An isoleucine, set in a helix just beyond two prolines and an alanine, marked the binding site on a KARI N-terminal Rossmann domain-containing protein from Methanomicrobium. The binder was a 63-residue helical miniprotein. All structures were computed, and every effect on binding reflects a prediction model's assessment of the interface, not a measurement.

Target sequence: MINRDVLSDYFAQNCGGRIAGVIGYGAEGAVCAECLRGAGINAVVGVRPGPSWERASTAGFEVYFISDAVAMSDIVLITHPPAIFEAIFPRFVRPFLRAGQELWFLDSNCLLLLHPDCPRRDEFALPEGVKIRIVGTDDFC

Starting binder: MSEELRKLLDPEVFSKMSLEEKRKVLKEAAKYKDEDFEEFAMRILRAVGYDDEVIDLIEEAMQ

Here is the predicted structure of the unmutated complex.
């Protein structure tokens, strides 16, 4: 797990001047949102209605439906583990991505679902102009 | 994770449980925090067609 100070520095170096949409607000999503806010980054939270919504709102974040958070953000930060990512990406994320956005992954195992040989590749195919990054790395995928 | 618990995570067995039984089984399985739970979660979600109720339960268990 990435140290909070390291993560905040990473966000400060790579996210400035842009809106970061934190998709998911479990333990890892909350850490990401807090570190973004601590780095001075404009962060919003995208979740489905339920306990995560209430927790994020109580913590002082602007909370939106996932699709709205994706549409409004420059950086779409996926904080879900692969099982949940697989379940929500085709319905709530992929249709709202646009050219110029960056799609960032906290858990690099989610990238296995984007592989061209995946049986459902068409459901996970990204629109042209969307770049992929694994949190903590210097380069786009 | 125990073999008994793994059997309860079989999609055919799991899908027949009540909501509360599903919640208990998933919460118990998530305590192990291992690669097996992630694989079972993915298998279950695929088998139920990504039913929103089951997504909610799995997300809750992963907290």
């Amino acid at each position: 797990m990435i140290n909070r100070d390291v993560l905040s520095d990473y966000f400060a170096q790579n996210c400035g001047g842009r809106i970061a949409g934190v998709i998911g607000y479990g333990a890892e999503g909350a850490v990401c949102a807090e570190c973004l806010r601590g780095a001075g980054i404009n962060a919003v939270v995208g979740v489905r209605p339920g306990p995560s919504w209430e927790r994020a709102s109580t913590a002082g974040f602007e909370v939106y439906f996932i699709s709205d958070a994706v549409a409004m953000s420059d950086i779409v930060l996926i904080t879900h583990p692969p099982a949940i990512f697989e379940a929500i990406f085709p319905r709530f994320v992929r249709p709202f991505l646009r050219a110029g956005q960056e799609l960032w992954f906290l858990d690099s195992n989610c990238l296995l679902l984007l592989h061209p040989d995946c049986p459902r590749r068409d459901e996970f195919a990204l629109p042209e102009g969307v770049k992929i990054r694994i949190v903590g790395t210097d380069d786009f995928c | 994770m125990s073999e008994e618990l793994r059997k309860l995570l079989d999609p055919e067995v799991f899908s027949k449980m009540s909501l509360e039984e599903k919640r208990k089984v998933l919460k118990e399985a998530a305590k192990y925090k291992d690669e097996d739970f992630e694989e079972f979660a993915m298998r279950i979600l695929r088998a139920v067609g990504y039913d929103d109720e089951v997504i909610d339960l799995i997300e809750e268990a992963m907290q």

The target offered a nonpolar strip, P81, P82, A83, I84 and A87, bordered by charged R48, R55, E86, R91 and R120. The binder met it with its fourth and fifth helices and their connecting loop. Each variant was compared with the parent, the best design up to then.

The first variant was Y50N/E59D/Q63R. The binder's loop residue Y50 lay against target E86, A87 and R120, hydrogen-bonding to both charged residues. Binder E59 paired with target R48 and touched I84, while binder Q63 hydrogen-bonded to target R55. The mutations were predicted to weaken binding greatly. No reliable pose emerged, perhaps because the shorter side chains at 50 and 59 could not reach their partners.

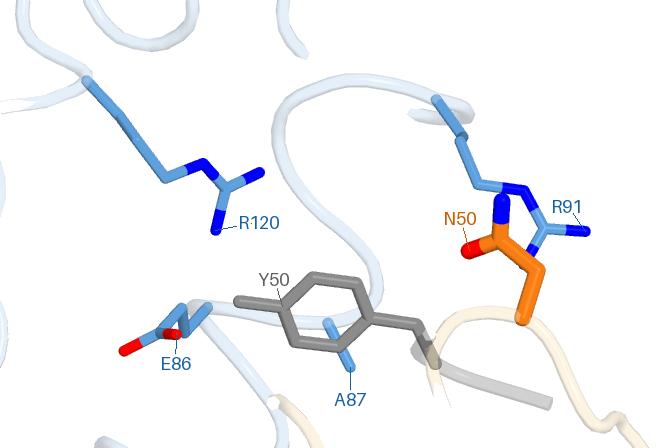
Y50N near target E86, A87, R91 and R120, with the old side chain gray, the new one orange and target residues blue. Here and below, any dashes link polar atoms that lie close in one sampled model; only those that persist from model to model count as bonds in the text.

In A41S/R46F/E59D, binder A41 had only grazed target A83, whereas R46 and E59 had formed salt bridges with target E86 and R48. Predicted binding fell sharply, and the binder could not be placed with confidence. E59D was common to both variants so far, but was never tested alone.

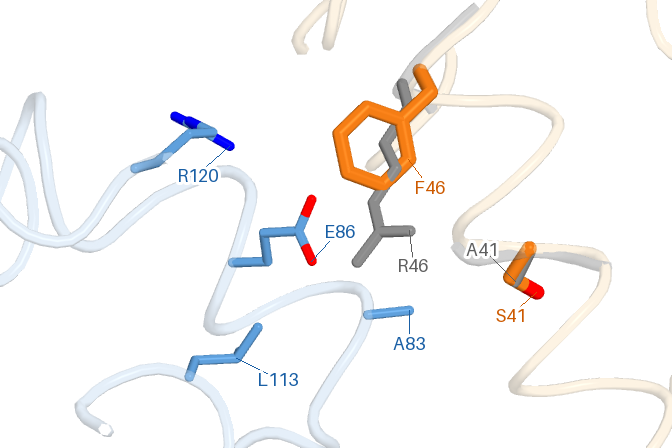
R46F and A41S near target A83, E86, L113 and R120.

Y50R/D56Y replaced the loop tyrosine and an aspartate paired with target R48. This was predicted to weaken binding severely. The pose was uncertain, though a lost salt bridge and a new positive charge near target R120 were plausible costs.

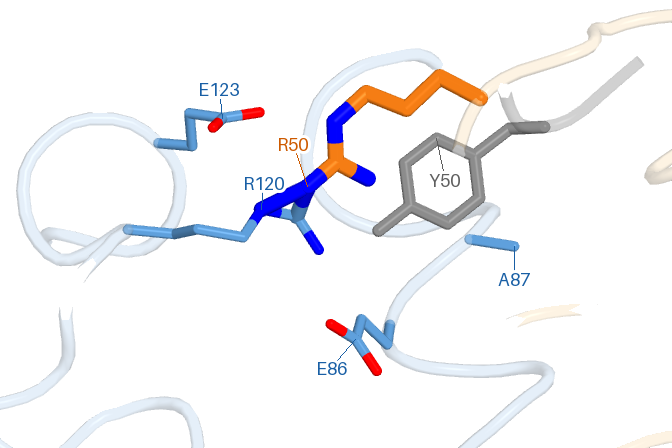
Y50R near target E86, A87, R120 and E123.

L19K/F40A changed hydrophobic residues in the third and fourth helices, neither in steady contact with the target. The pair was predicted to strengthen binding and joined the parent. The new residues also stayed clear of the target, so contacts did not explain the gain.

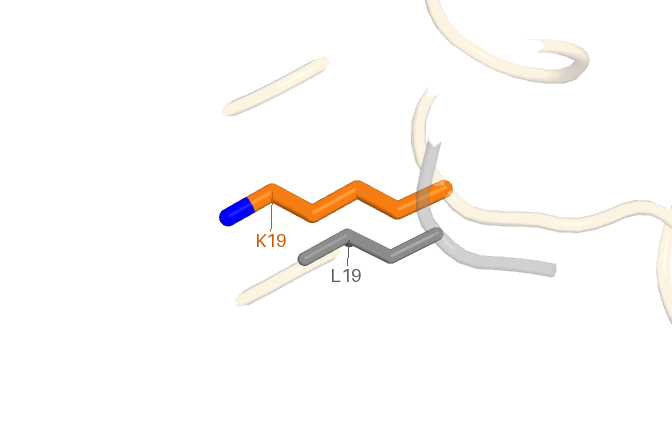
L19K, with no target residue close enough to be drawn.

K27R/M62Y combined a position outside the interface with a fifth-helix methionine resting on target P81. Predicted binding strengthened, and both mutations were kept. Binder Y62 reached target I84 as well as P81, R27 made no lasting contact, and binder E38 stopped packing against target A83. A broad ring may cover this nonpolar patch better than a flexible chain, although the two mutations were not separated.

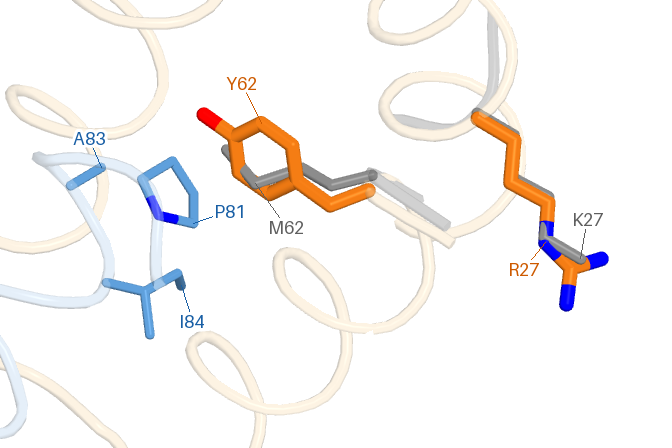
M62Y and K27R, with target P81, A83 and I84.

I55K/D56N altered an isoleucine lying against target R48 and A87, together with the aspartate paired with R48. The model predicted much weaker binding. In a different pose, binder K55 touched target E86 and A87 but approached the like charge of R120, and N56 had no steady partner. Trading a nonpolar contact for repulsion, while losing a salt bridge, probably contributed.

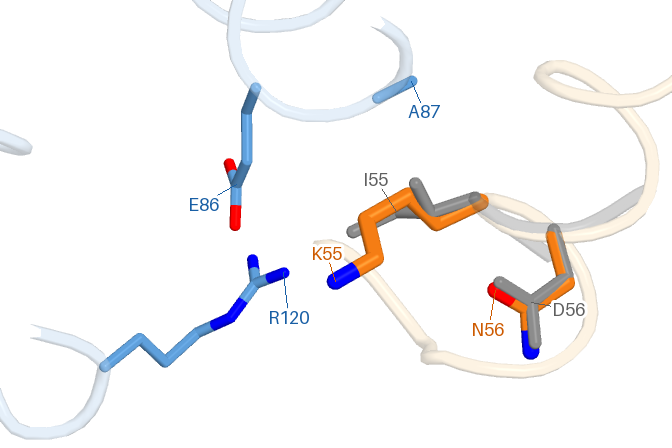
I55K and D56N, with target E86, A87 and R120.

D36E/R46E/V48S lay in the fourth helix. Of the original residues, only R46 held a steady contact, its salt bridge and packing with target E86. The variant was predicted to strengthen binding and became the parent. Binder E46 rested on target A87, while E36 and S48 stayed out of the interface. The pose shifted: binder M42 moved from target P82 and A83 to A87, and binder L45 from target A83 to I84 and A87. The salt bridge was thus dispensable in this combination, possibly because the helix sat better on the nonpolar strip.

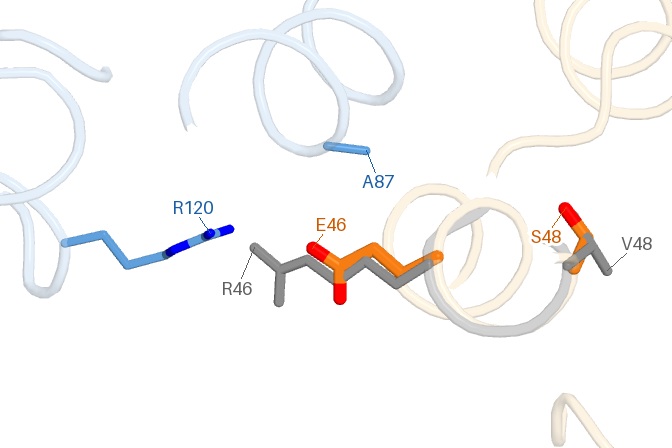
R46E and V48S, with target A87 and R120.

M42I/Y50Q acted on this new arrangement, in which binder M42 touched target E86 and A87. Binder Y50 now contacted target R48, A87, R91 and F92, with a backbone hydrogen bond to R48. A large weakening of binding was predicted. The pose moved, putting I42 on target A83, and Q50 kept only A87 packing and a backbone hydrogen bond with R91. Binder L45 left target I84, binder G49 and D52 lost target R48, and binder E46 neared the like charge of target E86. The tyrosine ring may have helped hold the parent in register.

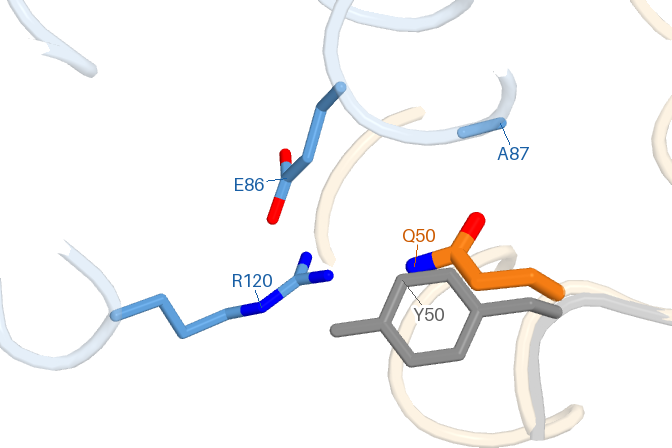
Y50Q near target E86, A87 and R120.

Y50L/E59F put hydrophobic residues in place of that tyrosine and of E59, which now lay against target P81 and I84. Binding was predicted to weaken markedly, with no dependable pose. Hydrophobicity alone apparently could not reproduce the fit of the original pair.

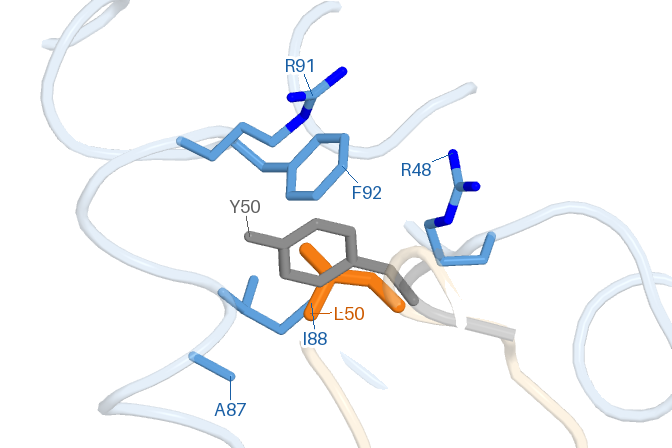
Y50L near target R48, A87, I88, R91 and F92.

Y50D/E59H gave the same two positions polar side chains. Again predicted binding was far weaker, and the binder's placement was unresolved. Aspartate might complement the nearby target arginines, but it offers little of a ring's packing surface.

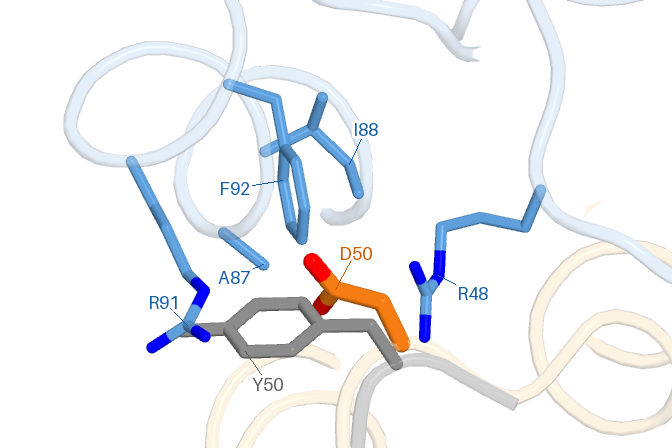
Y50D near target R48, A87, I88, R91 and F92.

M42L/E46F/Y62W changed two residues touching target A87, along with the tyrosine that now covered target P81, P82 and A83 and hydrogen-bonded to the A83 backbone. Together they were predicted to weaken binding substantially. No trustworthy pose remained. Tryptophan lacks tyrosine's hydroxyl and the larger rings might have crowded the interface, but the cause could not be assigned.

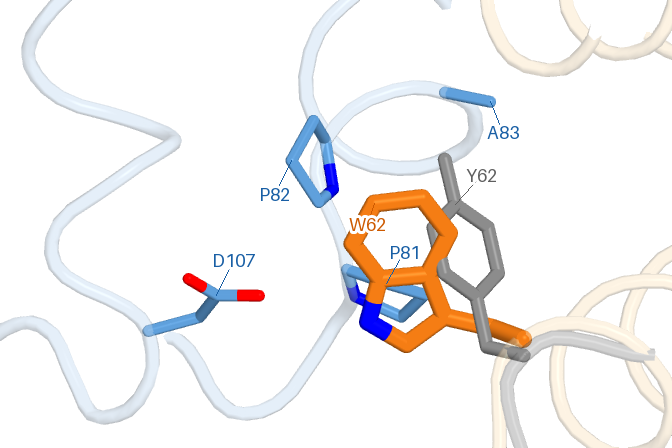
Y62W near target P81, P82, A83 and D107.

In L45K/E53R, the leucine had nestled against target I84 and A87, and the glutamate had merely brushed target P51. The prediction was for greatly weakened binding, without a settled pose. Lysine probably suited the nonpolar patch poorly, since burying a charge is costly.

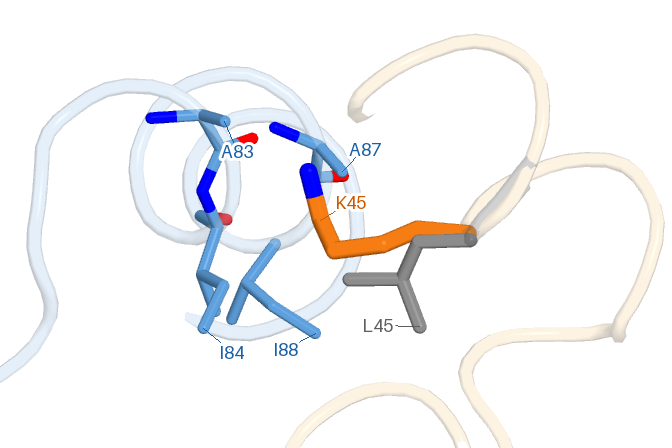
L45K near target A83, I84, A87 and I88.

L45F/E46L/E53Q revisited those positions and also replaced the glutamate on target A87. It too was predicted to weaken binding heavily, and yielded no convincing complex. Alongside the lysine result, this suggested that position 45 might need leucine's size as well as its nonpolar character.

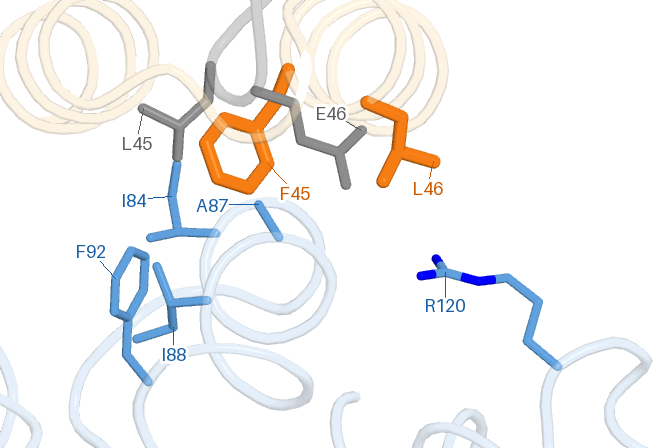
L45F and E46L near target I84, A87, I88, F92 and R120.

Y50P/E59I removed the ring beside target R48 and F92 and the glutamate on target P81 and I84. Predicted binding dropped steeply. The binder adopted another pose, with P50 making no steady contact and I59 lying on target A87 and F92. Loss of the ring, and proline's constraint on the loop, may have undone the original fit.

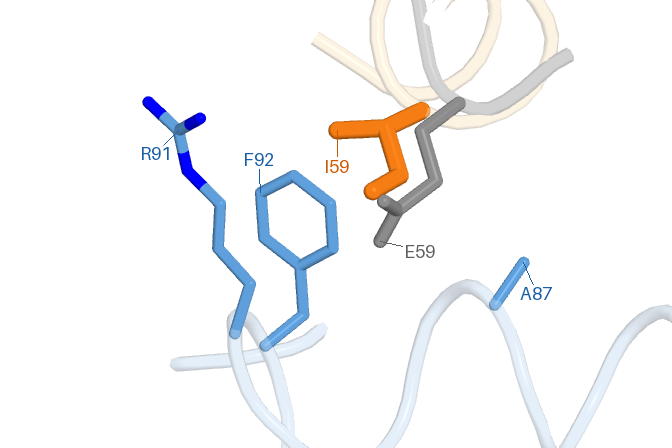
E59I near target A87, R91 and F92.

E38F/E59Q replaced two glutamates, the first touching target P82 and the second P81 and I84. This was predicted to weaken binding strongly, and no pose was well supported. Glutamine nearly preserves glutamate's shape, so charge may have mattered at 59, but the phenylalanine could equally have been responsible.

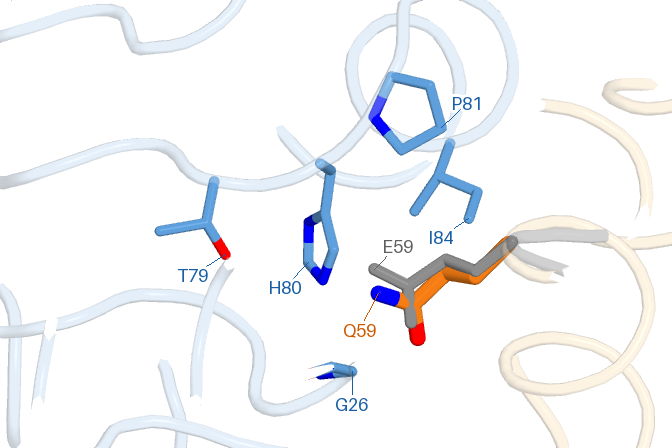
E59Q near target G26, T79, H80, P81 and I84.

E38W/M42V changed the glutamate on target P82 and the methionine on target E86 and A87. Predicted binding was essentially unchanged, and the parent was retained. Binder W38 spread over target P82, A83, L112 and L113 and hydrogen-bonded to E86, while V42 touched target A83 and E86. The ring's added contacts may have been offset by the shorter valine leaving A87.

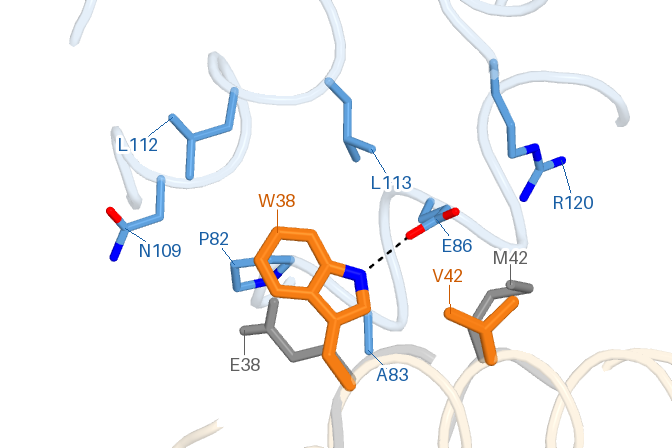
E38W and M42V near target P82, A83, E86, N109, L112, L113 and R120.

The best design carried L19K/K27R/D36E/F40A/R46E/V48S/M62Y. It had a confidently modelled interface and was predicted to bind far more strongly than the starting design.

Final binder: MSEELRKLLDPEVFSKMSKEEKRKVLREAAKYKDEEFEEAAMRILEASGYDDEVIDLIEEAYQ

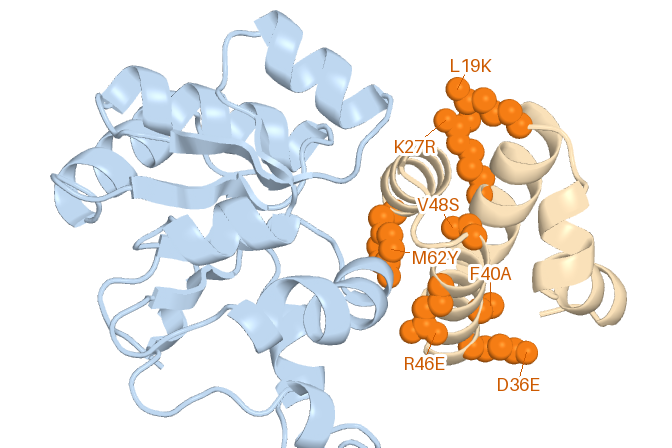
The final complex, with the target pale blue, the binder pale orange and side chains that differ from the start as orange spheres.

The predictions favored close coverage of the target's nonpolar strip. Binder L45, I55 and I58 supplied aliphatic side chains around target I84, binder M42 and E46 met target A87, and a tyrosine at 62 covered target P81 to A83. A second tyrosine, at 50, lay among target R48, A87, R91 and F92, and a glutamate at 59 rested on target P81 and I84. At the polar edge, binder D52 hydrogen-bonded to target S52 and binder D56 paired with target R55.

Every variant that replaced binder Y50 or E59 fared much worse, although neither residue was changed alone. The predictions also argued against lysine at 45 or 55 and large hydrophobic residues at 45 or 46, again only in combinations. Tryptophan at 38 was tolerated alongside valine at 42, but its extra contacts brought no net gain. Overall, the models favored keeping the two tyrosines, the glutamate at 59 and the aliphatic residues around them over simply adding bulk.